We start with a minibinder of 63 residues that rests its first and third helices, and the loop after the third, against a patch of loops and strands on its target, a YdhG-like domain-containing protein from Eremococcus coleocola.

Here is the target: MRRGARDLINKYIADQKPEHQEALEQVRQAIEAGLPQFTTTLAYQMPTYRDRKNLIHFSAQSKHIGIYPAAAAIEYFKDQLQDYALSKGTIKIPYDQLVPRHLLTQIAAWTYDHNQ

And here is the starting design: SVEEVADRALAAVFNNPKFSAKTISDEVLSDLVYAYKNLPEDEKAPVFDQLPDDVLKKVKRLA

In silico complex, binder last:
């Protein structure tokens, strides 16, 4: 993978509100720490991590970061996600809350292992 | 492809900061309904959970 794919996510984050950029970078780093290998793209107008298929996405929303692992990953980790708003396929991290970096790394690693 | 249809509909949404169920064009709405019916289940959340609630409700009603 060339530097161009990393540049796409860098540009995505740089285009967001300055006060949101550190939280987005923390989410990016946590997800990437959990993925043994991946390529990156902008699918659905958002950062997307892929290995043969789309594995996990994240997006900057107006008041929260949305994180989109497989629904099975959310179900598996649900007891550790009680402090966050969830939908079937979405974890919502308000910008005024600490990013759960270690948990996101575990979620990404689990998603990689169970969506191959 | 369904992914390309979803992606262009989202591009239209993000290029309009006042996007709502009242302002959505018939073409963008039709693309979102088609995507809702045809995307794999695990790909629906990244597309549809980015939408304003009124738009998402309208898409679900028409699907």

The binder's E3, A6, L10, P46 and V47 gather around target Y44, while its D7 hydrogen-bonds to that loop's backbone. Binder E41, A45 and D49 meet another target loop, from S87 to T90. All structures and binding effects here are predicted by computer, not measured at the bench. Each trial edits the best design so far, which we call the template.

Our first trial is D to W at position 42, in helix 3. The aspartate lies against target A70 and hydrogen-bonds to the backbone of A71. The variant ranks worse. Tryptophan finds no lasting contact, and probably cannot replace a small polar group at this stretch of backbone.

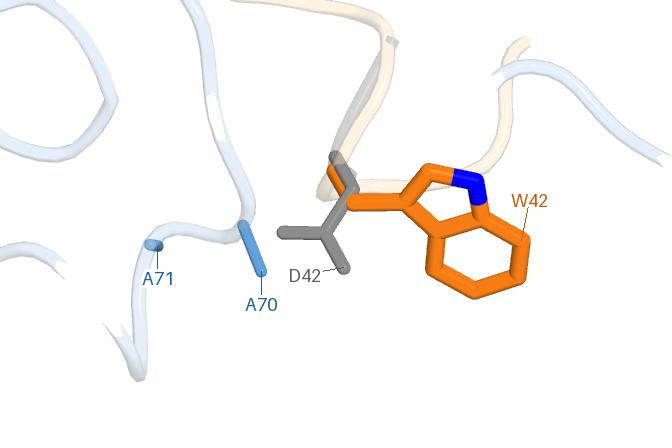
D to W at position 42 near target A70 and A71, with the old side chain gray, the new one orange and target residues blue. The close-ups each come from a single predicted structure, whose polar contacts are dashed; the discussion ignores those that don't recur across predictions.

Next is D to G at position 7, in helix 1. This aspartate hydrogen-bonds to the backbone of target Y44 and Q45, and to the Q45 side chain. The predicted effect is negative. Glycine only grazes those residues, and binder Q50 loses its bond to the Y44 backbone too, suggesting that the carboxylate helps seat the binder on this loop.

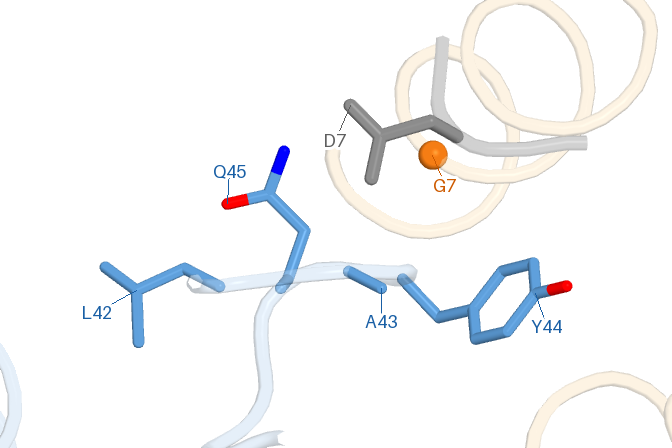
D to G at position 7, beside target Y44 and Q45.

One turn along, we try A to K at position 11, where alanine hardly reaches target Q45. This is computed to be favorable, and K11 enters the template. Lysine packs against Q45, presumably because its longer chain spans the gap.

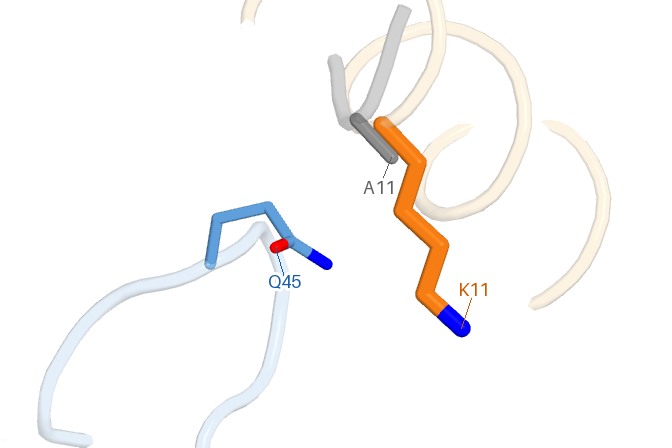
A to K at position 11, with target Q45.

Now take F to S at position 14, a helix 1 residue that also leans on target Q45. The ranking is about the same, and the template keeps F14. Serine makes no stable contact, so the ring seems to contribute little in this design.

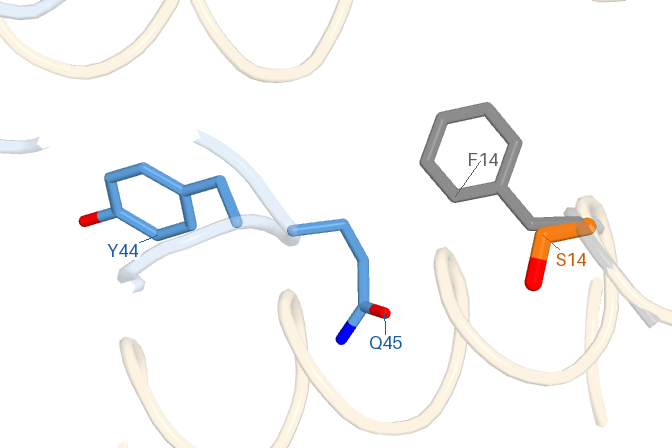
F to S at position 14, near target Y44 and Q45.

The fifth trial combines V to Y at position 13, D to A at position 26, K to L at position 44 and Q to D at position 50. The first three, in helices 1, 2 and 3 respectively, have no regular target partner. Q50, in the loop after helix 3, bonds to the backbone of target Y44 and touches M46.

The combination ranks better, and all four edits carry forward. D50 now sits against target Q61 and hydrogen-bonds to H64 and Y68, while the other three still lack steady contacts. Binder D7 gains packing with target Y44, and binder F14 slips off target Q45. A carboxylate suits those hydrogen-bond donors, so D50 plausibly contributes, but the trial cannot separate the edits.

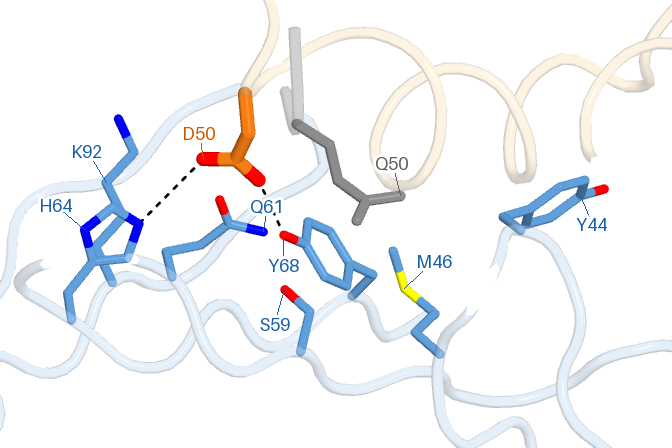
Q to D at position 50, among target Y44, M46, Q61, H64 and Y68.

We return to helix 1 for K to I at position 11, replacing the lysine that lies along target Q45. By the model, this variant is far less likely to bind. It cannot be placed reliably on the target, so there are no contacts to read. Perhaps a short, branched hydrocarbon lacks the reach and flexibility this polar spot calls for.

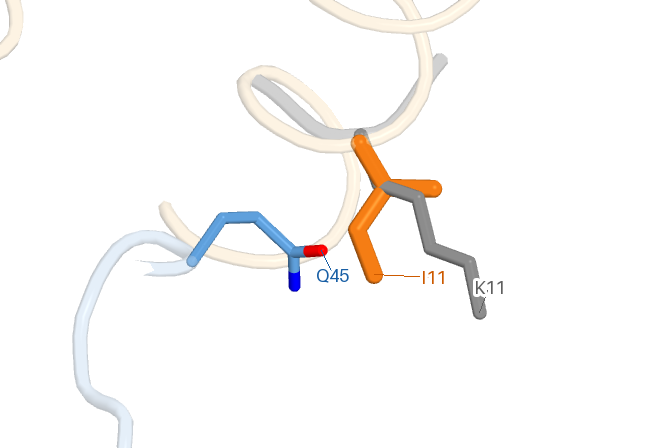
K to I at position 11, overlaid on the earlier design's pose beside target Q45.

Trial seven brings D to A at position 7, N to D at position 16, F to L at position 19 and D to N at position 50. D7 holds target Y44 and Q45, and D50 meets target Q61, H64 and Y68. The binder's loop residues 16 and 19 have no consistent contact. Together the edits rank far worse, and no dependable pose emerges. Losing both interface carboxylates is a reasonable suspect, though no single edit can be blamed.

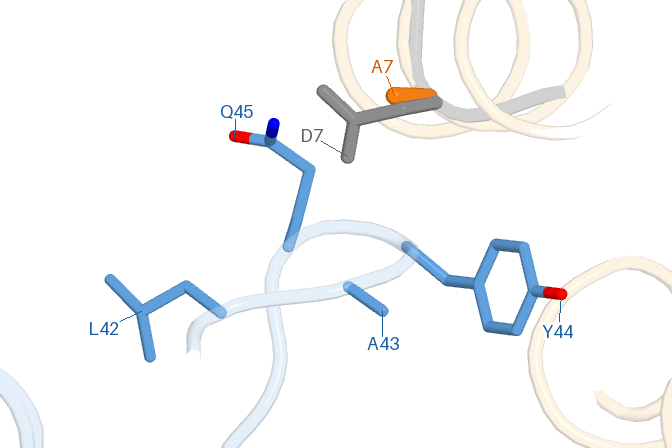
D to A at position 7, laid onto the earlier pose near target Y44 and Q45.

What about D to L at position 42? In this template, the aspartate bonds to the backbone of target A71. The edit is predicted to weaken binding greatly. Leucine touches target A70, but its side chain cannot hydrogen-bond. Binder D7 also loses its bond to the target's Q45 backbone, and binder D50 its bond to target H64. As with tryptophan, hydrophobic bulk seems a poor substitute here.

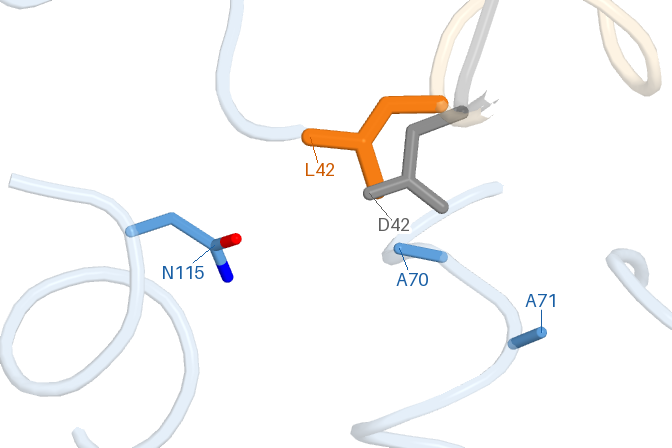
D to L at position 42, with target A70, A71 and N115.

Next door comes E to Y at position 43. The glutamate hydrogen-bonds to target Y44, N54 and H57, and nestles against the first two. The predicted effect is strongly negative. The binder's placement becomes uncertain, probably because a large ring cannot reproduce the carboxylate's network of bonds.

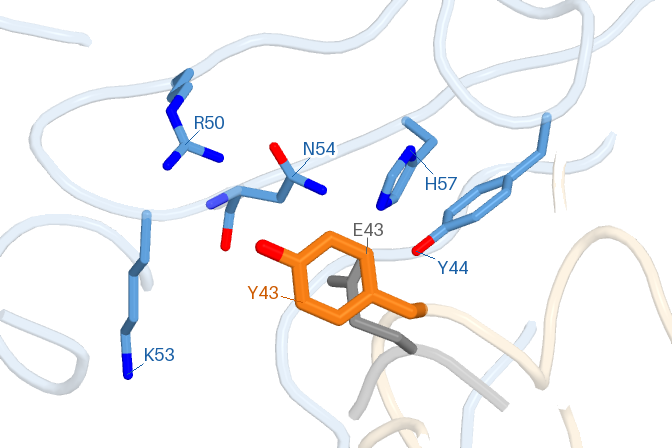
E to Y at position 43, superimposed on the earlier pose among target Y44, N54 and H57.

The tenth trial joins L to A at position 39, E to R at position 41, E to Q at position 43 and A to E at position 45. Loop residue L39 brushes target Y44. In helix 3, E41 forms a salt bridge with target K88, E43 makes the bonds we just met, and A45 rests on target G89.

This set is computed to be highly unfavorable, with no trustworthy pose. Arginine might repel target K88, glutamine removes a charge, and glutamate might crowd target G89, but we cannot tell which matters.

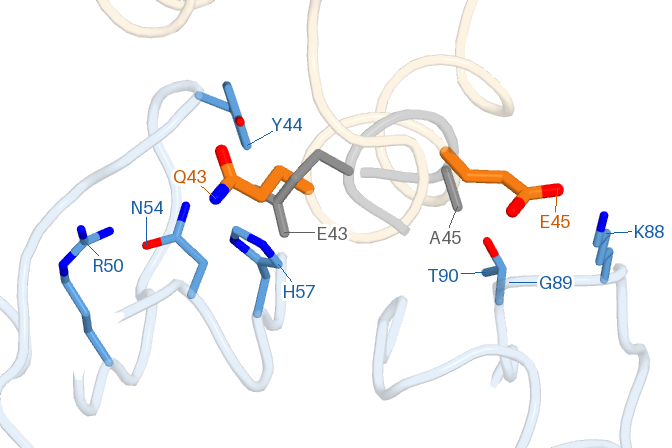
E to Q at position 43 and A to E at position 45, laid onto the earlier pose near target Y44, N54, H57 and G89.

Staying in helix 3, consider V to W at position 47, where valine presses on target Y44. The variant ranks far worse. It finds no convincing position on the target, and a likely reading is that tryptophan is too large for the space beside the tyrosine.

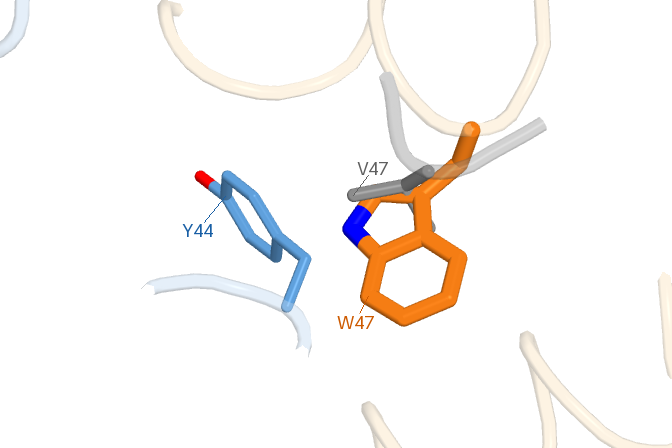
V to W at position 47, beside target Y44.

Over in helix 2, we have L to Y at position 32, a leucine with no sustained target contact. The edit is predicted to strengthen binding, and Y32 joins the template. The tyrosine has no steady contact either, yet the interface shifts. Binder Y13 now hydrogen-bonds to target Q61, and binder F14 settles against target Q45 and M46. Meanwhile, bonds from binder E3 to target N54 and from binder D42 to target A71 disappear, as does D7's packing with target Y44. The effect may be indirect, through the seating of helix 1; the contacts do not settle it.

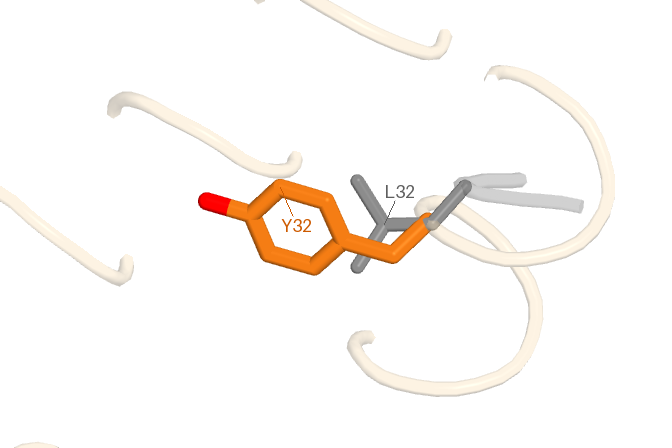
L to Y at position 32, with no target residue close enough to draw.

Now for A to K at position 45, the alanine lying against target G89. The model makes this variant much less likely to bind and gives it no reliable pose. Glycine lets a helix come very close, so there may be room only for a small side chain.

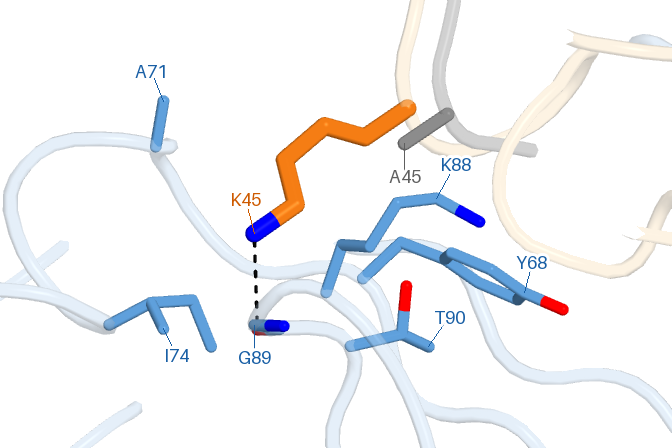
A to K at position 45, near target K88, G89 and T90.

Then comes F to D at position 14, where the ring now contacts target Q45 and M46. The computed effect is very unfavorable. Aspartate scarcely meets Q45, binder D7 loses its packing and side-chain bond there, and binder Y13 lets go of target Q61. Why was serine tolerated earlier? The ring may matter more in this template, or a negative charge may be particularly unwelcome here.

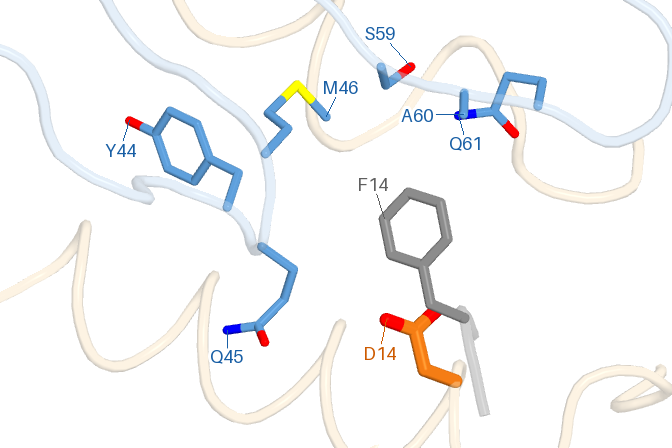
F to D at position 14, with target Q45, M46 and Q61.

Also in helix 1 is L to A at position 10, where leucine sits against target Y44. This ranks better, and the template takes A10. Alanine keeps that contact and adds target Q45, perhaps because a smaller side chain lets the helix fit the loop more closely.

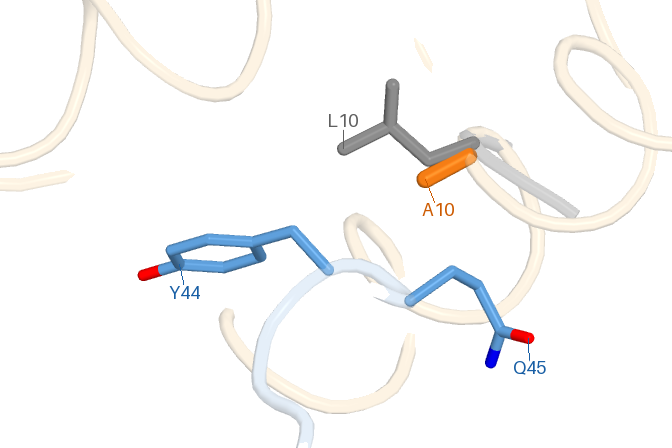
L to A at position 10, beside target Y44 and Q45.

We move to D to S at position 49, a loop residue that hydrogen-bonds to target S87 and T90 and rests against T90. The predicted effect is large and negative, so D49 stays. Serine only skims target Y68 and T90, apparently too short to keep those bonds. Binder E3 gains a salt bridge to target R50 and binder D42 regains its bond to target A71, but target Q45 loses its bonds with D7 and its packing with A10.

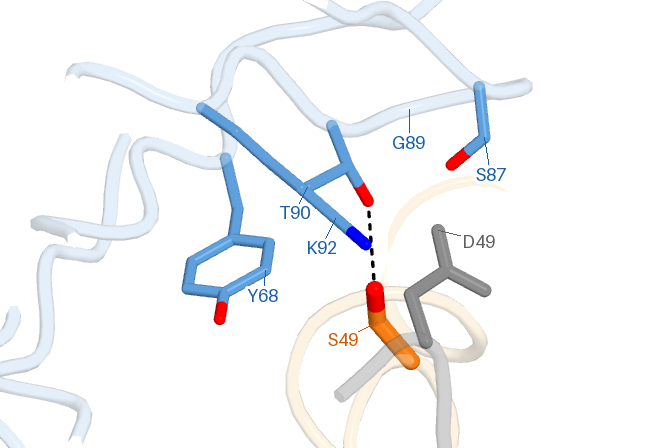
D to S at position 49, near target Y68, S87 and T90.

The best design overall therefore carries A10, K11, Y13, A26, Y32, L44 and D50. It ranks far better than the start, and its interface is predicted with confidence.

Here is its sequence: SVEEVADRAAKAYFNNPKFSAKTISAEVLSDYVYAYKNLPEDELAPVFDDLPDDVLKKVKRLA

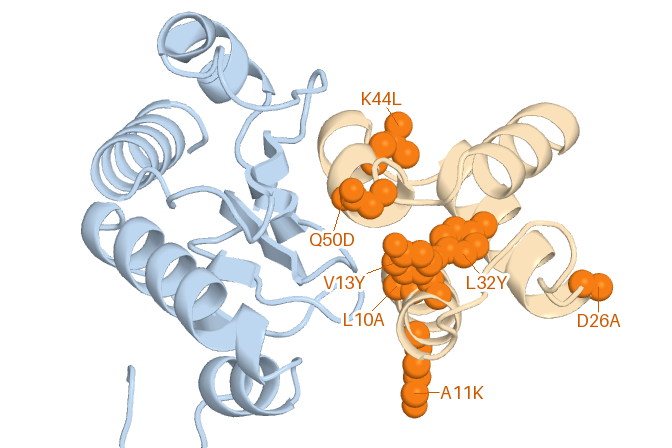
The whole final complex, with the target pale blue, the binder pale orange and side chains that differ from the start as orange spheres.

So what does this target want from a binder? The predictions favor well-placed carboxylates: D7 at the backbone of target Y44 and Q45, E43 among target Y44, N54 and H57, and D49 at target S87 and T90. D50, which reaches target H64, Y68 and K92 in the final design, and E41, opposite target K88, fit that pattern, though they were only edited in groups.

Around these, the predictions favor compact side chains at binder positions 10, 45 and 47, alongside the untested P46. They prefer a long lysine at 11 against target Q45, phenylalanine over aspartate at 14, and, apparently indirectly, tyrosine at 32. They argue against stripping the carboxylates at 7, 43 or 49, putting hydrophobic bulk at 42 or isoleucine at 11, and crowding target Y44 or G89 with large side chains.